Q: How can a small helical protein cover exposed aromatic rings while also satisfying the charged side chains and backbone groups around them? That is the problem at this site on an MmcQ-like protein.

The target is: MHLRALRQFALSLPRARVSEQWGGLAFKVEEKVFLFVSLDGEIIEAVVFKCTPDEFAELTDIDGITQAPYFAKRHWVRVADLLALPATSLQQRIRRSYDLVVAKLPKKVQASIRSAADHG

The starting 70-residue minibinder is: SLEELRRRFEEAKRRGRELLRRIKEAGSPTPEEVAEARRLGKAIYELGDEIGDEDDLELRLMLSVFVLKN

A: It has to match both shape and polarity. All the structures and binding outcomes here are computational predictions, and none comes from an assay.

Q: Does the binder's D55K/M62Q pair do anything to binding at all?

A: Not really, it's predicted to be neutral. In the binder's loop, K55 makes a backbone hydrogen bond to target K32, which D55 only grazes. On helix 3, Q62 keeps methionine's contact with target W22 and adds a hydrogen bond to Q21. These additions bring no evident benefit, so the starting design stays.

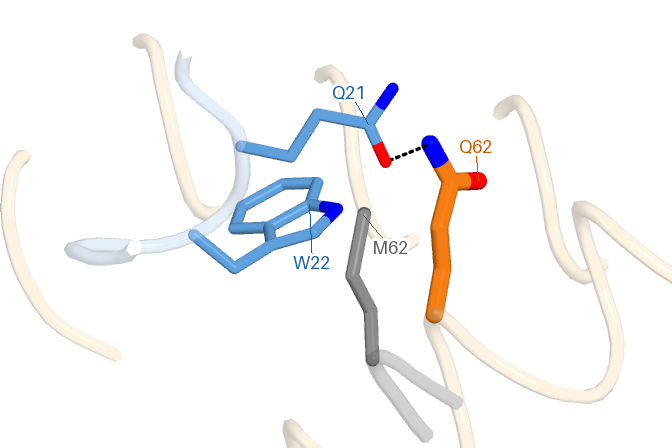
M62Q beside target Q21 and W22, with the old side chain gray, the new one orange and target residues blue. Here and below, any dashes link polar atoms that lie close in one sampled model; some don't hold up in repeat predictions, and the text doesn't count them.

Q: If the binder carried D53A/E58F, would binding get stronger?

A: No, it is expected to weaken instead. Loop residue D53 only brushes target R74, but E58 on helix 3 forms a salt bridge with target K28 and a hydrogen bond to Q21. Phenylalanine can make neither. That may explain the loss, though the variant has no reliable bound structure and neither replacement is isolated.

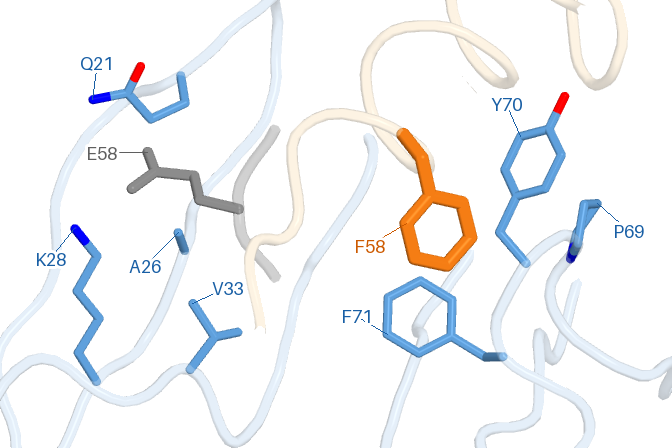
E58F overlaid on the earlier design's pose, near target Q21, K28 and V33.

Q: Does Y45Q represent an improvement in binding?

A: Yes, a predicted improvement, and it becomes the best design so far. Both tyrosine and glutamine at this helix 2 position rest against target Y70, so that contact doesn't explain the gain. A slimmer, flexible amide may suit the nearby target backbone better.

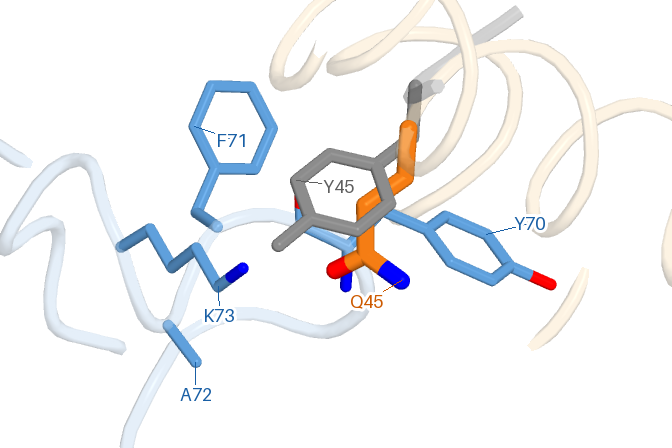
Y45Q beside target Y70, F71, A72 and K73.

Q: Is L20P/K69R affinity-enhancing, affinity-reducing or neutral?

A: Neutral in the predictions, so neither is kept. On helix 1, proline loses leucine's contact with target W22. On helix 3, R69 retains lysine's hydrogen bonds to the target backbone and adds links to target S38 and E45. Gains and losses might cancel, or both might be unimportant.

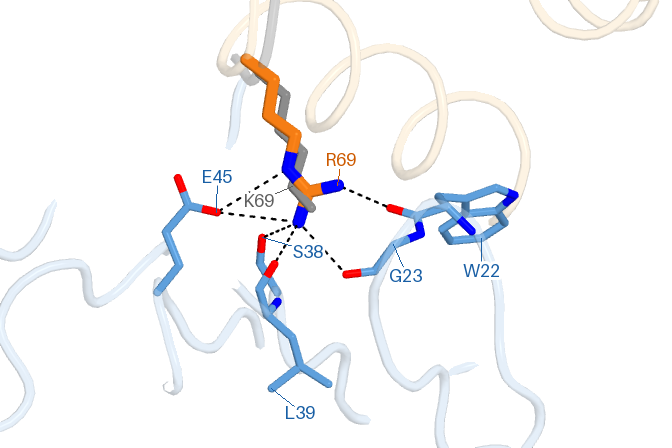
K69R among target W22, G23, S38, L39 and E45.

Q: Does D53S/F66V weaken binding?

A: No, it greatly strengthens predicted binding, and both replacements join Y45Q. S53 keeps the loop's backbone hydrogen bond to target R74. On helix 3, V66 settles against target W22, whereas phenylalanine has no stable contact. Binder Q45 and G48 also gain backbone-mediated hydrogen bonds with target A72 and R74, respectively, while a few other contacts go. The smaller side chains may let the binder seat better, but the credit can't be divided.

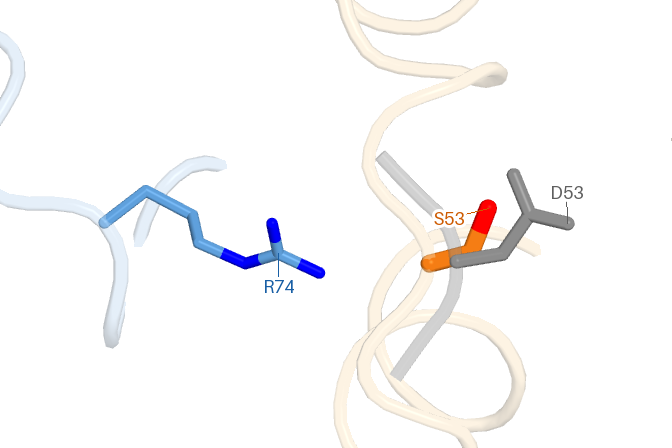
D53S next to target R74.

Q: Does G41V/L63S hurt binding?

A: Yes, it badly hurts computed binding. G41 on helix 2 and L63 on helix 3 only skim target Y70, and the variant can't be placed with confidence, so contacts offer little explanation. Adding bulk at a glycine and making a leucine polar could disturb the binder's own packing.

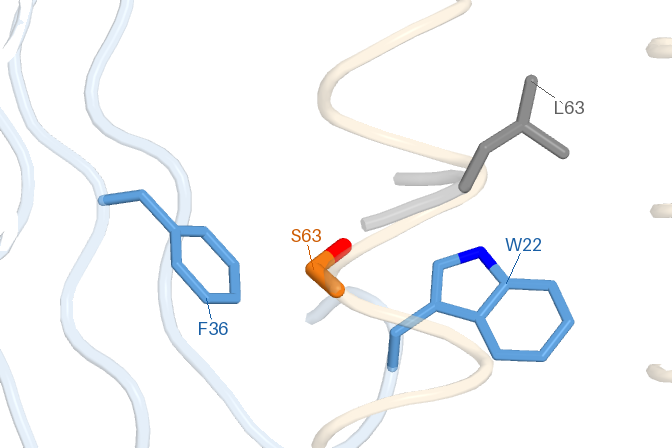
L63S overlaid on the earlier design's pose, with target W22 and F36.

Q: Does V65I/V66L have any effect on binding?

A: Yes, it is predicted to weaken it. Both helix 3 valines touch target W22, and V65 also meets target F36. I65 keeps only F36, and L66 has no lasting partner. Since neither leucine nor phenylalanine at binder position 66 engages W22, that spot seems to suit a compact side chain.

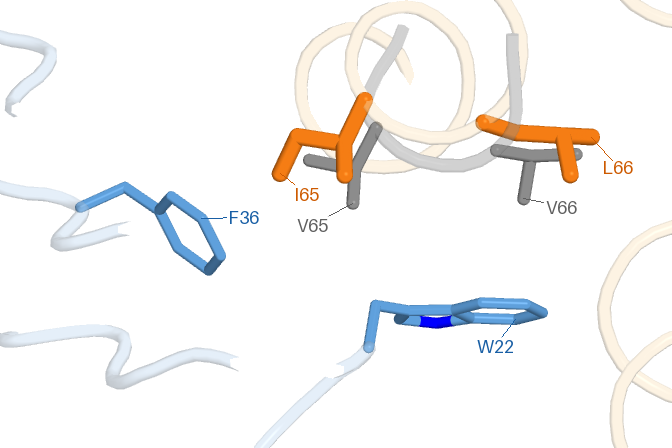
V65I/V66L beside target W22 and F36.

Q: Would binding get stronger with Q45W/L68Y?

A: No, it is expected to weaken sharply, and no dependable pose emerges. Binder Q45 hydrogen-bonds to the backbone of target F71 and A72, while L68 on helix 3 lies against target P69 and R78. Large rings may fit poorly at either position.

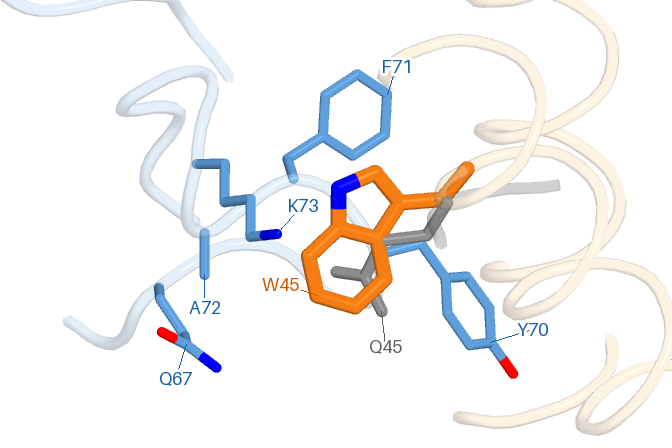
Q45W near target Y70, F71, A72 and K73.

Q: Is K69R alone an improvement?

A: No, modelled binding is neither better nor worse, so lysine stays. It already bonds to the backbone of target L39 and pairs with target E45. Arginine adds hydrogen bonds to target S38 and the backbone of W22 and G23, but the positive charge they share may be what counts.

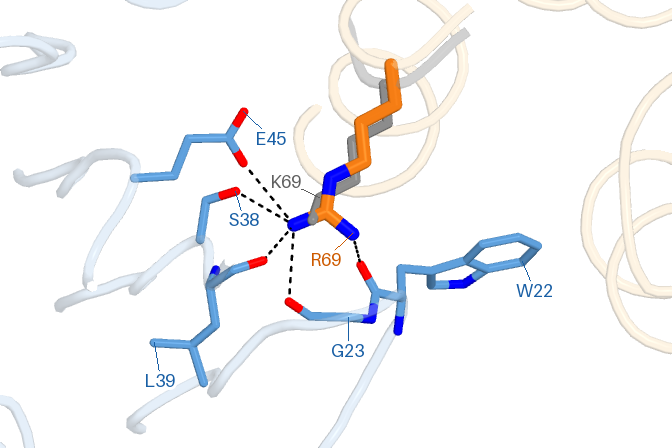
K69R with target W22, G23, S38, L39 and E45.

Q: How would you classify G48D/E58Y for affinity?

A: Strongly affinity-reducing, by prediction. On helix 2, D48 forms a salt bridge with target R74, but binder D49 loses its own. Y58 keeps the hydrogen bond to target Q21 yet cannot pair its charge with K28 as glutamate does, being uncharged. One salt bridge is merely moved and another is lost, which plausibly contributes.

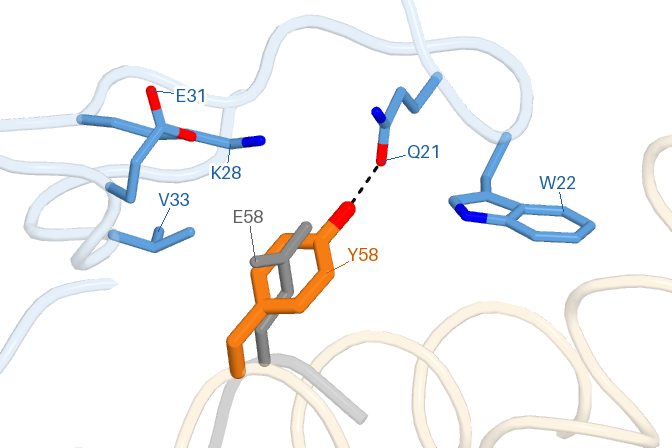
E58Y near target Q21, K28 and V33.

Q: Does D55Y/R60D weaken binding?

A: Yes, the predicted loss is large, with no trustworthy bound arrangement. Binder D55 hardly meets target K32. R60 on helix 3, however, lies along target Y70 and F71 and hydrogen-bonds to the Y70 backbone. Aspartate would remove a like-charge encounter with target R74, but it lacks arginine's reach and hydrogen-bond donors, which may matter more.

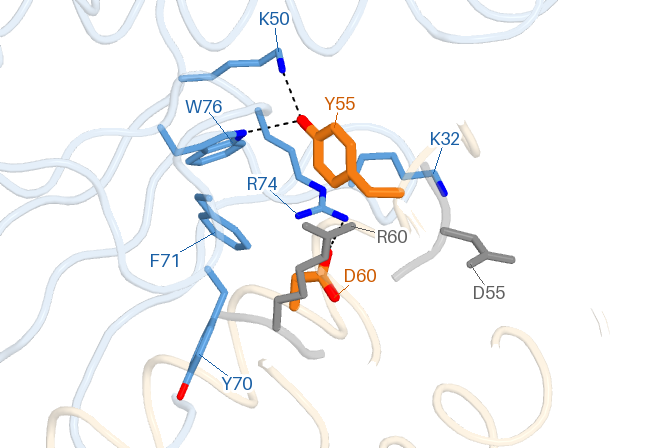
D55Y/R60D with target K32, Y70, F71 and R74.

Q: Does I23A/L57F hurt the binder's binding?

A: Yes, modelled binding suffers greatly. On helix 1, alanine gives up isoleucine's contact with target W22. On helix 3, F57 keeps target F71 but trades R74 for V33 and W76. Target R74 also switches its salt bridge from binder E54 to D56. Either the missing packing or this rearrangement could be responsible.

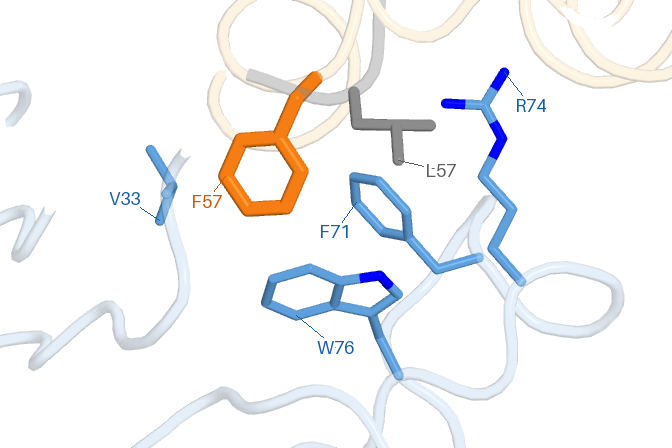
L57F among target V33, F71, R74 and W76.

Q: Does Q45A/D49E change binding at all?

A: Yes, it is computed to weaken it greatly. A45 still touches target Y70 but loses the hydrogen bonds to the F71 and A72 backbone. Further along helix 2, E49 preserves aspartate's contacts with target K73 and R74, though binder G48 and L57 lose theirs with R74. The missing amide is a reasonable suspect, but the longer acid may contribute.

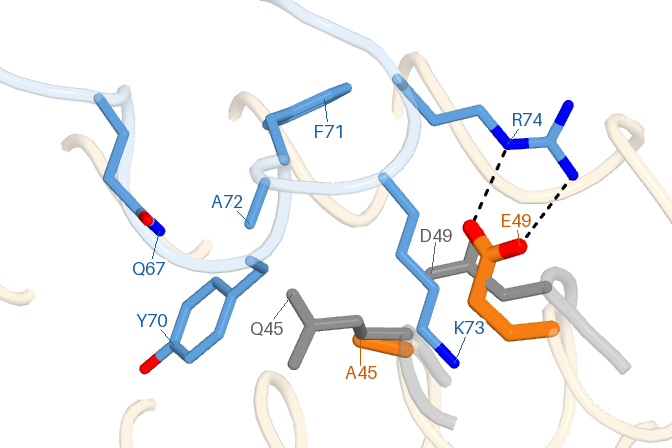
Q45A/D49E along target Y70, F71, A72, K73 and R74.

Q: If the binder carried R8I/M62I, would it bind more strongly?

A: No, predicted binding stays about the same, and the pair isn't kept. Position 8 on helix 1 has no persistent target contact either way. I62 holds on to target W22 but drops methionine's contacts with Q21 and F36. Together with the glutamine trial, this suggests position 62 is tolerant.

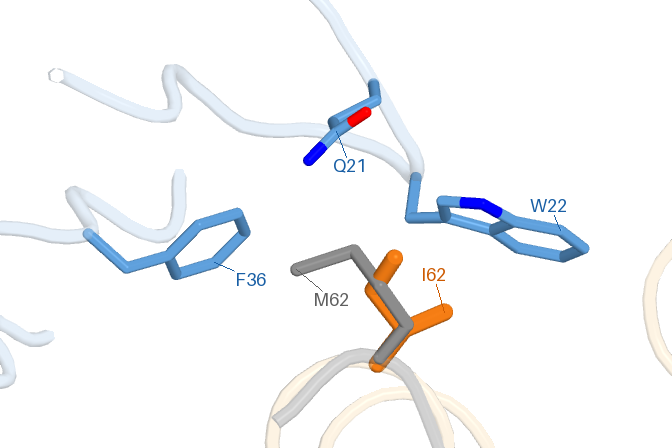
M62I beside target Q21, W22 and F36.

Q: Does R38I/D49W represent an improvement?

A: No, a large predicted regression. Binder position 38 on helix 2 scarcely reaches target Y70 with either side chain. W49 still leans on target K73 but forfeits the salt bridge to R74, and binder L57 loses contact with that arginine too. The lost charge pair is a likely cause, though it isn't isolated.

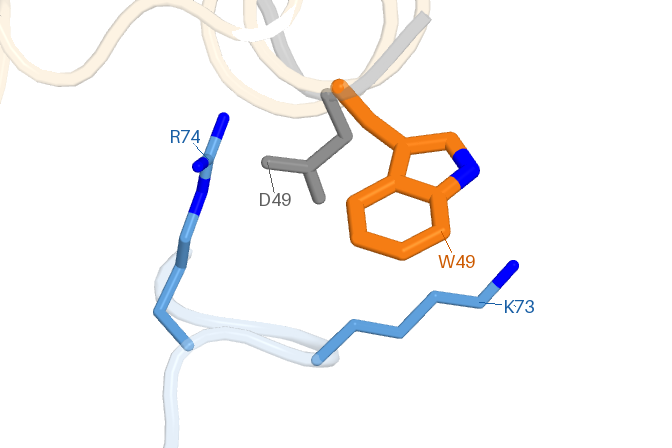
D49W next to target K73 and R74.

Q: Is L61F/K69R affinity-enhancing, affinity-reducing or neutral?

A: Affinity-enhancing in the predictions, and both enter the best design so far. On helix 3, L61 touches target F36, V48 and F71, whereas F61 meets F36 and S38. Binder L57 now reaches F36 too, and R69 maintains the salt bridge to target E45. Because K69R alone is neutral on the same background, phenylalanine probably drives the gain through aromatic packing, perhaps with help from arginine.

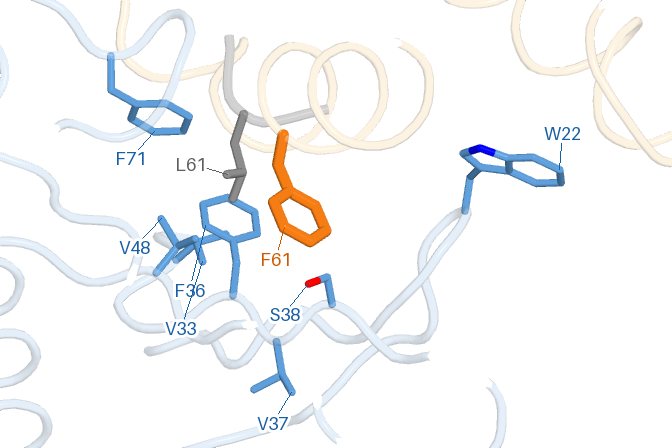
L61F among target F36, S38, V48 and F71.

Q: Does K24R/E58Q weaken binding?

A: Yes, computed binding falls steeply. On helix 1, R24 rests on target W22 as lysine does, though binder I23 loses that contact. Q58 turns the salt bridge with target K28 into a hydrogen bond and no longer bonds to Q21. Binder E54 also loses its pairing with target K104. Glutamine is close to glutamate in size, which points toward the charge at position 58.

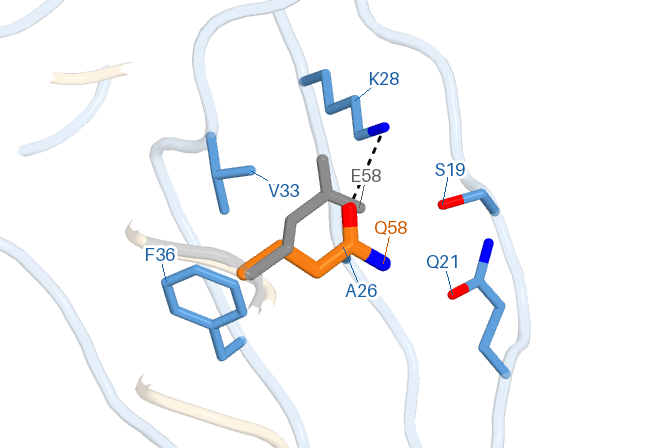
E58Q near target Q21, A26, K28 and F36.

Q: Does E54L/S64H hurt binding?

A: Yes, it is predicted to hurt severely, leaving the bound structure uncertain. Leucine cannot reproduce the salt bridge from loop residue E54 to target K104. On helix 3, histidine may crowd target Y70, which the small S64 sits against. Either could account for the drop.

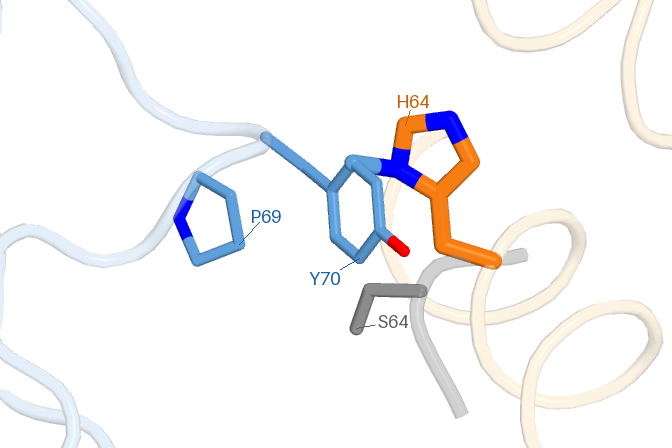
S64H beside target P69 and Y70.

Q: Which design comes out best overall?

A: The one carrying Y45Q/D53S/L61F/F66V/K69R. It has a confidently modelled interface and is predicted to bind far better than the start.

Its sequence is: SLEELRRRFEEAKRRGRELLRRIKEAGSPTPEEVAEARRLGKAIQELGDEIGSEDDLELRFMLSVVVLRN

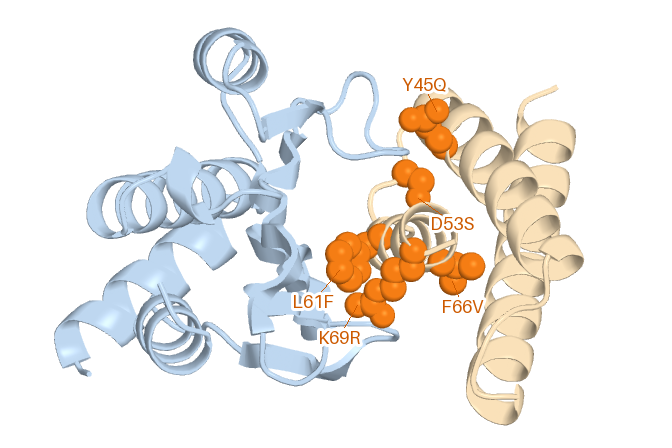
The whole final complex, with the target pale blue, the binder pale orange and side chains that differ from the start as orange spheres.

Q: What does this target want from a binder?

A: The predictions favor closely fitted nonpolar side chains over its aromatic rings. Binder L57 and F61 cover target F36, while binder I23 and a compact V66 meet target W22. Along the target loop from P69 to A72, they favor glutamine at binder position 45 and arginine at 60 for backbone hydrogen bonds, with a small S64 and an aliphatic L68 alongside.

Around that packing, they favor complementary charges: binder D49 with target R74, E54 with target K104, E58 with target K28, and lysine or arginine at 69 with target E45. A small serine at binder position 53 keeps a backbone link to R74.

They argue against removing those three binder acids, reversing the charge at 60, putting large rings at 45, or enlarging the valines at 65 and 66. Most of that evidence comes from paired replacements, so individual assignments remain inferences. Extra contacts alone are no assurance of stronger predicted binding.